# Side-chain requirements of a minibinder against ribosomal protein L30E

The target was ribosomal protein L30E from Oscillospiraceae, or possibly one domain of it, with the sequence: MKDKTGLLTMCKKAGRLVTGMDMAKDACRNGTAFAVFTASDLSEKSLKEIRFHCGQGGVPLYASGMTMDEIGTALGKRSGIIAVTDKGFAAGLSKGLVPADTTEK

The starting design was a minibinder of 79 residues: MTARELAIEILEEMVEESEDKPVLQSIVKVILRQVRNGEIKDEKTVKEFAYDLFDYFIEYYEDDEELIERLRERMREYL

Here is the predicted structure of the unmutated complex.
Amino acid sequence: MKDKTGLLTMCKKAGRLVTGMDMAKDACRNGTAFAVFTASDLSEKSLKEIRFHCGQGGVPLYASGMTMDEIGTALGKRSGIIAVTDKGFAAGLSKGLVPADTTEK
Amino acid sequence: MTARELAIEILEEMVEESEDKPVLQSIVKVILRQVRNGEIKDEKTVKEFAYDLFDYFIEYYEDDEELIERLRERMREYL
Repeated sequence: MKDKTGLLTMCKKAGRLVTGMDMAKDACRNGTAFAVFTASDLSEKSLKEIRFHCGQGGVPLYASGMTMDEIGTALGKRSGIIAVTDKGFAAGLSKGLVPADTTEK
Repeated sequence: MTARELAIEILEEMVEESEDKPVLQSIVKVILRQVRNGEIKDEKTVKEFAYDLFDYFIEYYEDDEELIERLRERMREYL
């Protein structure tokens, strides 16, 4: 996803992403999230938590390949979790990425 | 012609020229809809989206020099 920072900033400008654990969990729960992306330096505890909510909501989860600082540079706010709320942006940002296994076990 | 009207024309052309790339077309359609329905009203913001989309378009159509040059001429008029 690092080579797609322009698309990521466009997604933010269009109001089609939310950031942070609470907002991402809400987007998974209420069916508005089409993909969730995580920072490469997200803590194991946070990763486990968002993975659970993605699995519950049927939302694909991707490792972004970007650190929280790199995401912060792109979005203007340091973030470890991005939930994309538009199908087209989600497809574009996830192109070439393999979704994480969000099933239990 | 206003900058907003010119941006709409450019975005409409991008939609037409991206039928073979559904993900790209979907993204252009989102921005076009927002400009048309007034969710994006600020002329500076509309211009930024148009340039951002054009840069992204180049990445998808890098081997179609005629299309890219045609769109570049349209973007030049927008300046």

All structures and outcomes described here were predicted, and none rests on a binding measurement.

The site comprised target Leu7, Met10, Lys13 and Ala14 in one helical stretch, Gly88, Phe89, Ala91 and Gly92 in another, and the loop residues Arg16 and Asp86. It thus offered a mostly nonpolar surface with a few charged groups. In the starting model, binder helix 2 lay against target Ala91, Gly88, Phe89 and Ala14, while helix 3 covered Leu7, Met10, Lys13 and Ala14. Each variant was made from the running best, initially the starting design, and compared with it.

## The paired faces of helices 2 and 3

The first variant combined Ile27→Leu with Glu48→Val. Binder Ile27 had rested against target Gly88 and Phe89, and Glu48 had formed a salt bridge with target Lys13. The variant ranked far lower and was set aside. It could not be placed reliably on the target, so its contacts were unknown. Either the lost charge pair or the altered branching at position 27 could have been responsible.

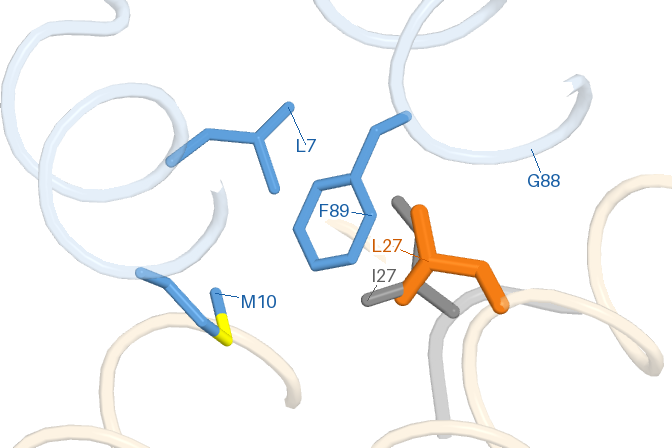
Ile27→Leu near target Leu7, Met10, Gly88 and Phe89, with the old side chain in gray, the new one in orange and target residues in blue. Only one of the repeated predictions is pictured each time, with dashes for its possible hydrogen bonds; some don't hold up in repeat predictions, and the text doesn't count them.

Val23→Ile and Leu53→Ser altered residues that had contacted target Ala91 and Met10, respectively. Predicted affinity was essentially unchanged, and the starting design stayed in place. Ile23 kept the Ala91 contact, Ser53 only grazed Met10, and binder Phe49 lost its packing against Met10. Leucine appeared dispensable at position 53, although opposing effects of the two edits could have cancelled.

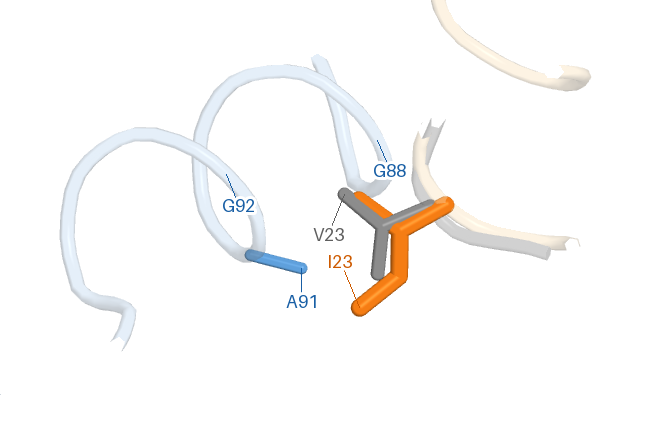
Val23→Ile beside target Gly88, Ala91 and Gly92.

Ile31→Leu was paired with Phe49→Tyr. Ile31 had made only glancing contact with target Ala14 and Phe89, whereas Phe49 had lain across Met10, Lys13 and Ala14. The pair was expected to reduce affinity and was not kept. No dependable complex emerged. One possible cause was the tyrosine hydroxyl, which is costly to bury without a hydrogen-bonding partner.

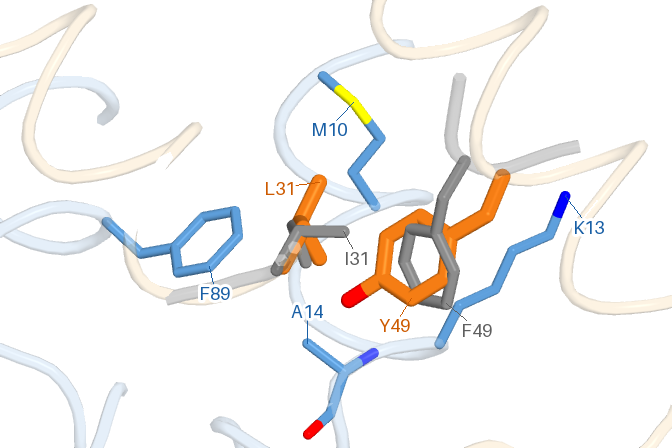
Phe49→Tyr and Ile31→Leu with target Met10, Lys13, Ala14 and Phe89.

Ile31→Met changed the same lightly engaged residue, this time alongside Asp52→Asn. Asp52 had packed against target Met10 and paired with the charge of Lys13. The modelled interaction became much weaker, and the binding geometry was left uncertain. Asparagine preserves the approximate shape of aspartate without its charge, which pointed to the salt bridge, though the methionine may also have contributed.

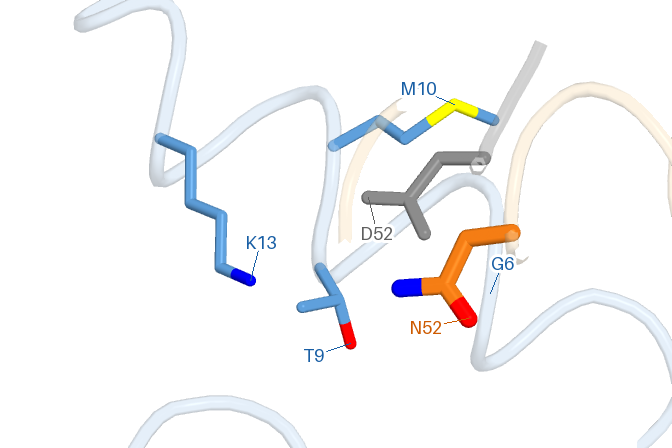
Asp52→Asn near target Gly6, Thr9, Met10 and Lys13.

## Binder position 53 and target Met10

Leu53→Glu, made alone, put an acid in place of the helix 3 leucine that had leaned on target Met10. This edit was expected to hurt greatly, and it gave no trustworthy bound structure. A carboxylate next to a nonpolar methionine would probably have to shed water with little compensation.

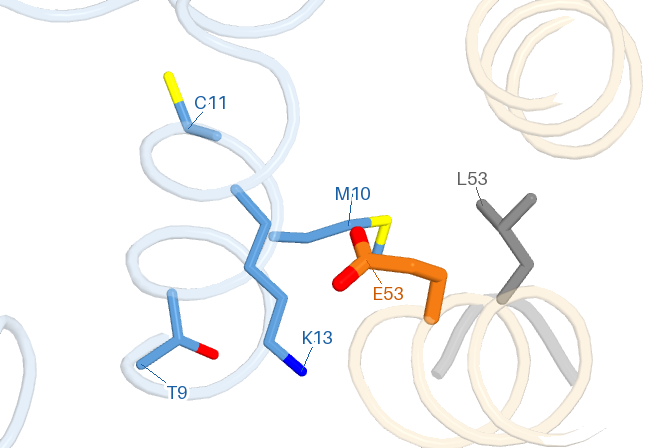
Leu53→Glu, overlaid on the earlier design's pose, with target Thr9, Met10, Cys11 and Lys13.

Leu53→Arg brought the opposite charge to the same Met10 contact. It too ranked far below the starting design, with no well-defined placement. Together these single edits suggested that the position tolerated long, charged side chains poorly, whatever their sign.

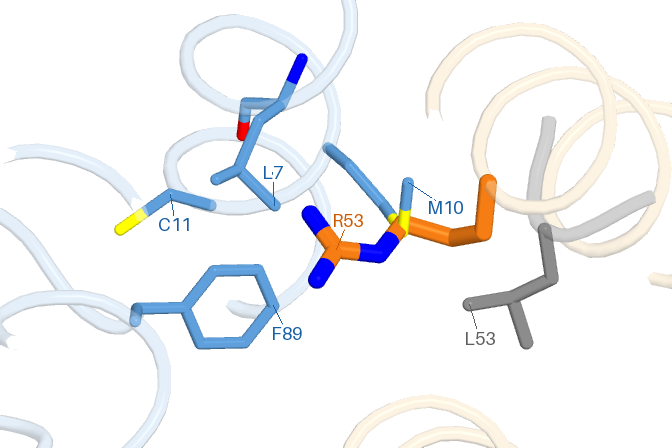
Leu53→Arg, superimposed on the earlier design's pose, with target Leu7, Met10, Cys11 and Phe89.

In the next variant, Leu53→Phe placed an aromatic ring at the Met10 contact, while Ser26→Thr enlarged a helix 2 residue that had just brushed target Gly88. A large reduction in affinity was predicted, and the new contacts could not be assigned. The ring may have been too bulky despite being nonpolar, or the threonine may have crowded the target backbone.

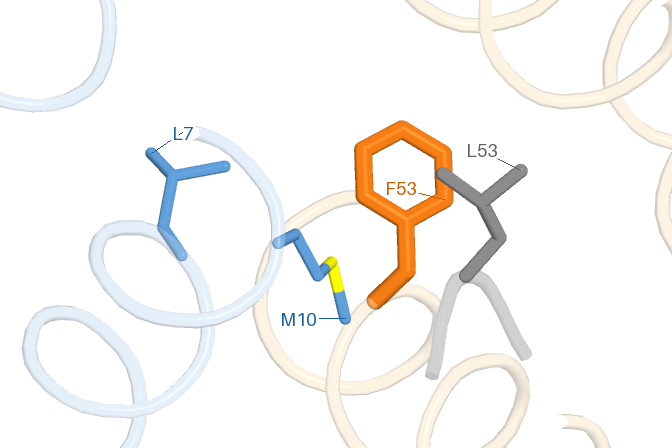
Leu53→Phe beside target Leu7 and Met10.

Glu48→Trp and Leu53→Lys replaced a salt-bridge partner of target Lys13 and the leucine against Met10. The modelled interaction weakened sharply, again without a credible arrangement of the two chains, and the starting design remained the running best. The result fitted the apparent cost of charge at position 53, although removing the acid at 48 was also a plausible cause.

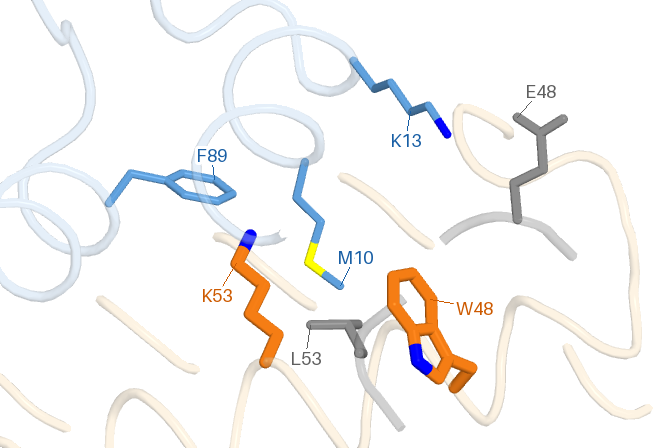
Leu53→Lys and Glu48→Trp with target Met10, Lys13 and Phe89.

## Around target Ala14 and Arg16

Val30→Leu and Gln34→Arg both lengthened side chains on helix 2. Val30 had touched target Phe89, and Gln34 had sat against Ala14 while hydrogen-bonding to its backbone. The variant ranked much lower and had no reliable pose. Leucine may have overfilled the space beside Phe89, and arginine may have been repelled by target Arg16.

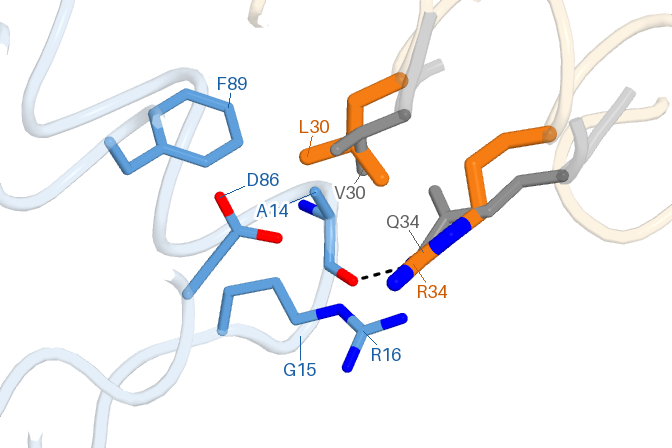
Gln34→Arg and Val30→Leu among target Ala14, Gly15, Arg16, Asp86 and Phe89.

Gln34→Asn shortened the amide that had reached target Ala14, and Glu39→Phe replaced a binder loop residue in marginal contact with Arg16. Together they were expected to hurt, and neither was retained. The complex was too uncertain to show why, but asparagine may have fallen short of Ala14, and the loop had lost an acid near a positive charge.

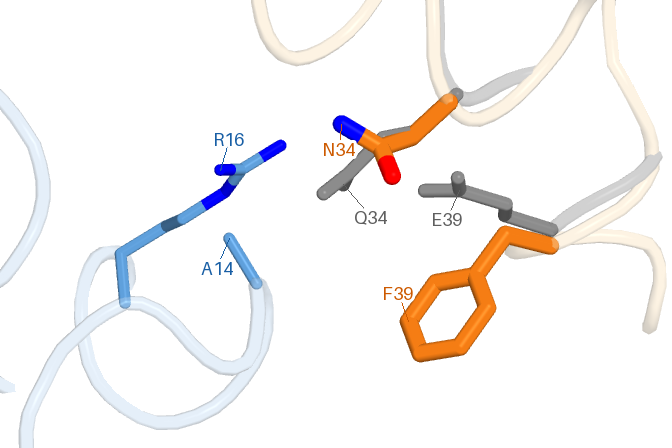
Gln34→Asn and Glu39→Phe, laid onto the earlier design's pose, with target Ala14 and Arg16.

Glu39→Arg reversed the charge at the fringe of target Arg16, while Tyr56→Trp enlarged the helix 3 ring that had covered Leu7 and Met10. This variant ranked lower than the starting design, and its position on the target was unresolved. Charge repulsion and a poorly fitting indole were both reasonable explanations.

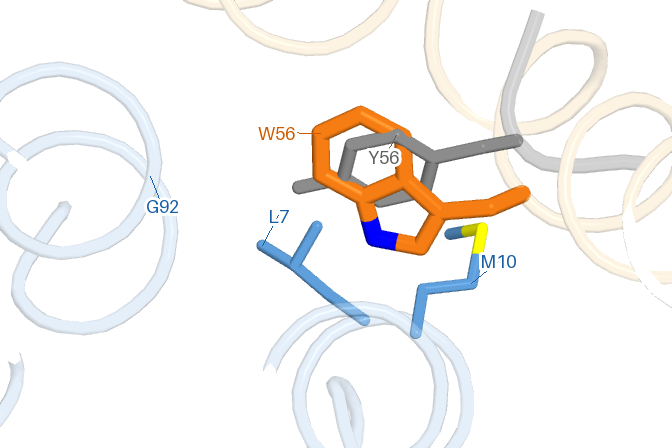
Tyr56→Trp near target Leu7, Met10 and Gly92.

## Helix 3 along target Leu7, Met10 and Lys13

Phe49→Leu and Leu53→Ser reduced two side chains a helical turn apart. Both original residues had contacted target Met10, and Phe49 had also reached Lys13 and Ala14. The modelled interaction got stronger, and this variant became the running best. Leu49 packed against Met10 and Lys13 but not Ala14, and Ser53 scarcely met Met10. Less bulk may have let helix 3 settle more comfortably. Ser53 had earlier appeared in a neutral variant, which hinted at a role for Leu49, but neither edit was tested alone.

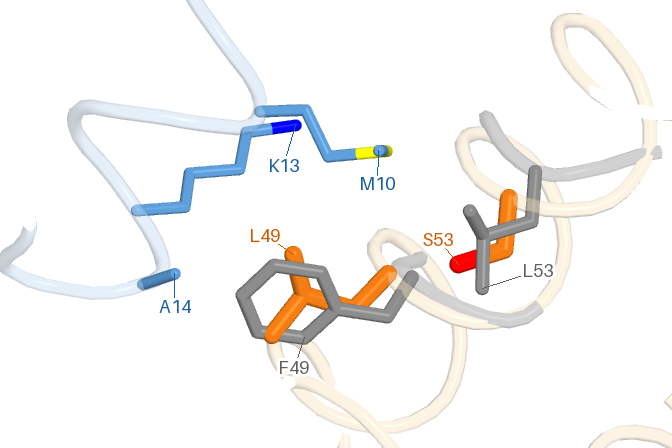
Phe49→Leu and Leu53→Ser facing target Met10, Lys13 and Ala14.

On this new background, Glu48→Pro removed a salt bridge to target Lys13, and Tyr56→Phe took the hydroxyl from a ring lying against Leu7. The combination was expected to reduce affinity severely and was discarded. No bound arrangement could be trusted. Proline seemed the likelier cause, since it lacks both the charge and a backbone NH for helical hydrogen bonding, but the edits were not separated.

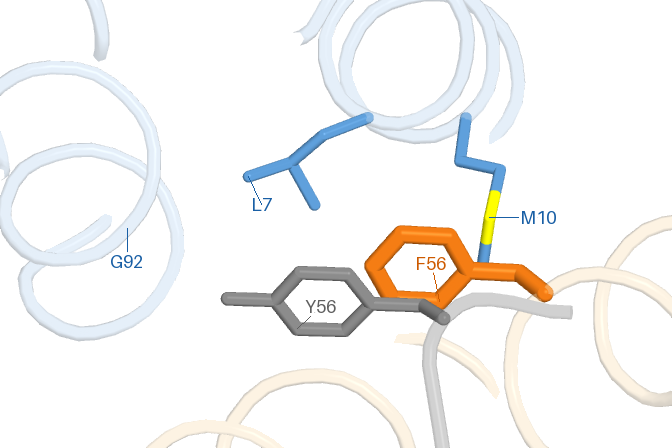
Tyr56→Phe with target Leu7, Met10 and Gly92.

## Helix 2 and the adjoining loop

Ser26→Asn was a single edit at a residue that had only skimmed target Gly88. It ranked far below the running best and left the binding mode undetermined. The sparse original contact did not explain so large an effect. Glycine allows a neighbouring helix to approach closely, so there may have been room only for a small residue, a reading also consistent with the earlier Thr26 variant.

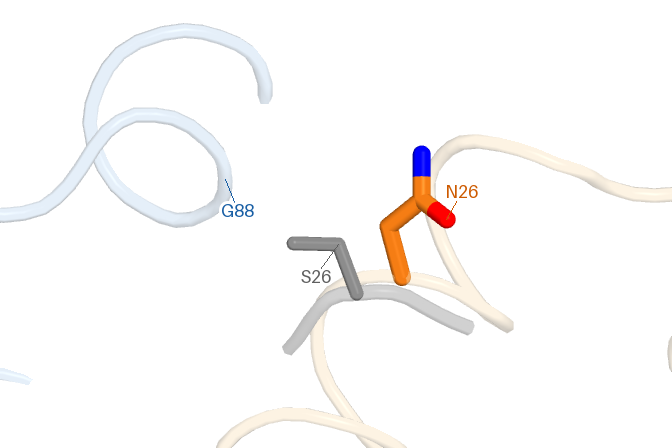
Ser26→Asn opposite target Gly88.

Glu39→Asp shortened the loop acid that had lightly touched target Arg16. The modelled interaction was about as strong as before, so Glu39 stayed. Asp39 made no persistent contact with the target, suggesting that this peripheral contact contributed little in that design.

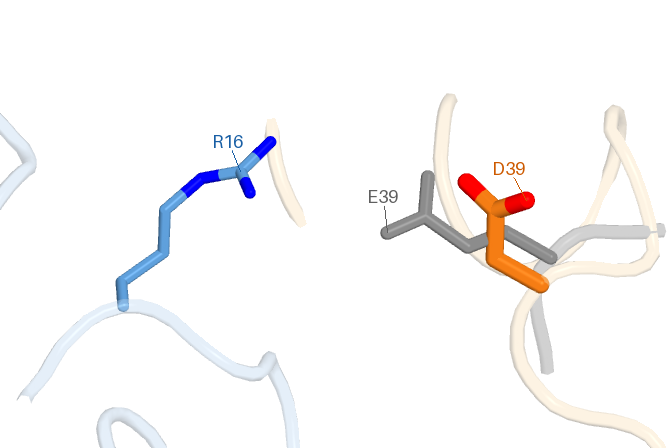
Glu39→Asp near target Arg16.

Val30→Thr exchanged a methyl group for a hydroxyl on the residue resting against target Phe89. The edit was expected to enhance affinity greatly, and it joined Leu49 and Ser53 in the running best. Thr30 packed against target Asp86 and formed a hydrogen bond with it, while binder Leu49 gained contact with target Ala14. Because threonine is close to valine in shape, it probably supplied a polar partner for Asp86 without demanding extra room.

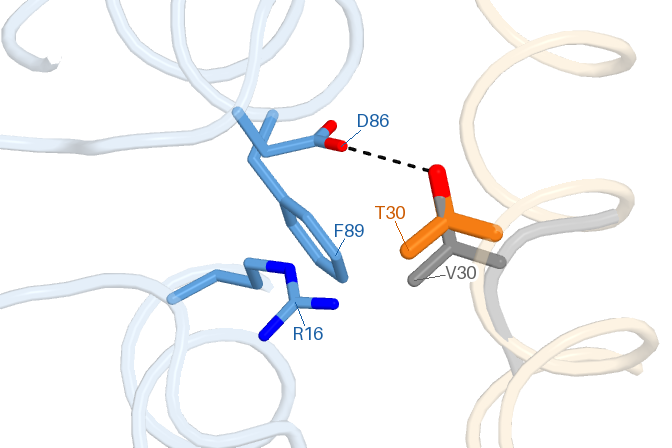
Val30→Thr with target Arg16, Asp86 and Phe89.

Val23→Ile was then combined with Gln34→Val. Val23 had contacted target Ala91, and Gln34 had hydrogen-bonded to the backbone of Ala14. The variant ranked higher, and both edits were carried forward. Ile23 remained against Ala91, and Val34 made nonpolar contact with Ala14. Elsewhere in the binder, Thr30 gained packing against target Phe89, Ile40 reached Ala14 and Arg33 formed a salt bridge with Asp86, while Ile31 lost contact with Met10. A compact valine may have let this region fit more closely, although the share due to Ile23 was unknown.

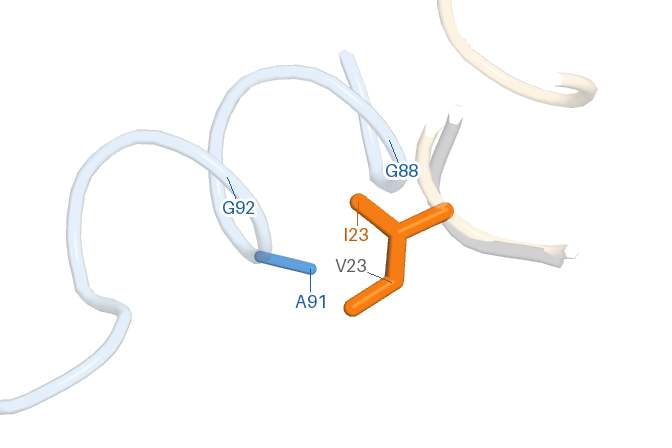
Val23→Ile alongside target Gly88, Ala91 and Gly92.

## The surroundings of target Lys13 and Ala14

Thr45→Ile changed a helix 3 residue at the edge of target Lys13, and Glu73→Arg changed a helix 4 residue with no lasting target contact. The pair was expected neither to help nor to hurt, and it was not adopted. Ile45 still hardly reached Lys13 and Arg73 remained unengaged, so both positions probably lay outside the working interface.

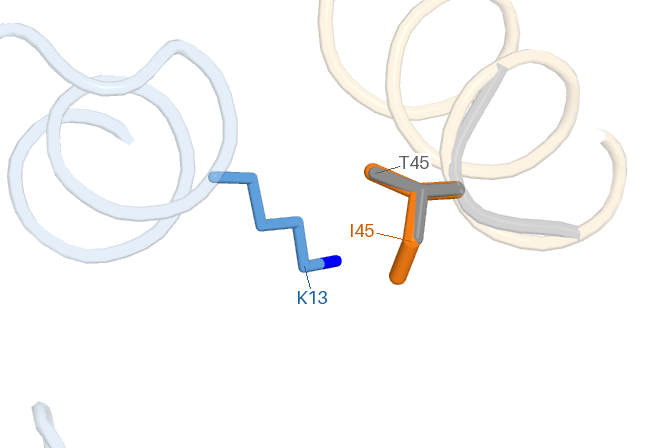
Thr45→Ile beside target Lys13.

Val34→Phe and Asp52→Tyr introduced two aromatic rings. Val34 had sat against target Ala14, while Asp52 had touched Met10 and formed a salt bridge with Lys13. The modelled interaction became far weaker, with no convincing complex, and the running best was unchanged. Crowding near Ala14 and loss of the charge pair were both plausible, the latter in keeping with the earlier Asn52 variant.

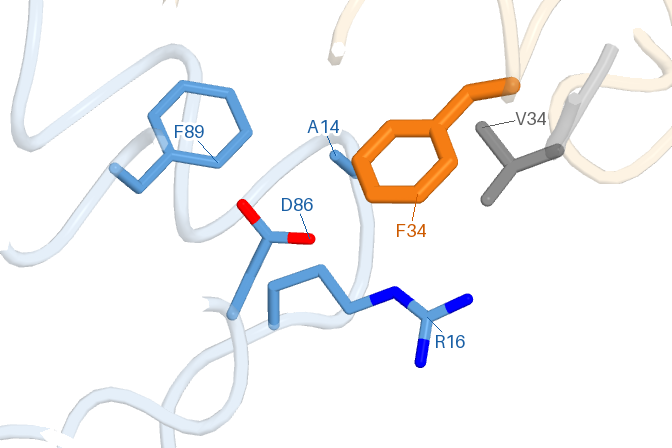
Val34→Phe among target Ala14, Arg16, Asp86 and Phe89.

## The interface as a whole

The best design overall carried Val23→Ile, Val30→Thr, Gln34→Val, Phe49→Leu and Leu53→Ser. It ranked far higher than the starting design, and its interface was predicted with confidence.

Its sequence was: MTARELAIEILEEMVEESEDKPILQSIVKTILRVVRNGEIKDEKTVKELAYDSFDYFIEYYEDDEELIERLRERMREYL

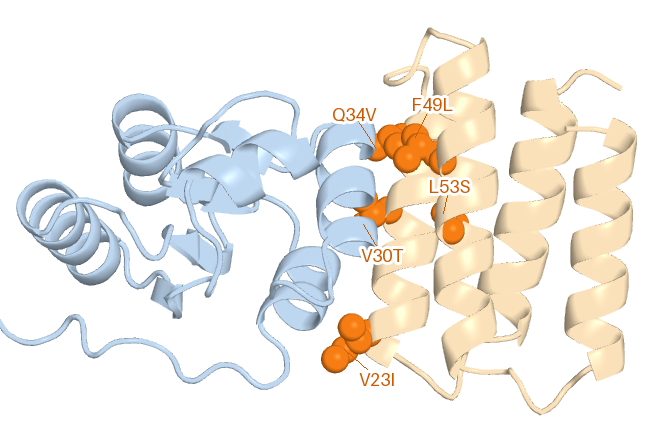
The whole final complex, with the target in pale blue, the binder in pale orange and the side chains that differ from the start as orange spheres.

On binder helix 2, the predictions favored aliphatic side chains around a small hydrogen-bonding residue. Ile23 met target Ala91, Ile27 spanned Leu7, Gly88 and Phe89, and Ile31 touched Phe89, while Val34 and the loop residue Ile40 covered Ala14. Threonine at position 30, hydrogen-bonded to target Asp86, was the only gain traced to a single edit. Binder Arg33 also paired with Asp86, despite lying near the like charge of target Arg16, which in this model formed a salt bridge with binder Glu39.

On helix 3, the predictions favored acids at 48 and 52 to engage target Lys13, with Asp52 also against Met10 and Tyr56 over Leu7 and Met10. They preferred leucine at 49 together with serine at 53 to the bulkier original pair. Every variant that replaced Glu48, Asp52 or Tyr56 ranked lower, although each also carried a second edit.

The changes most clearly disfavored were glutamate or arginine at 53 and asparagine at 26, each tested alone. Paired edits argued more tentatively against large side chains at 30 and 34. Overall, the predictions favored a binder that covered the target's nonpolar surface without excess bulk and placed polar partners opposite Lys13 and Asp86.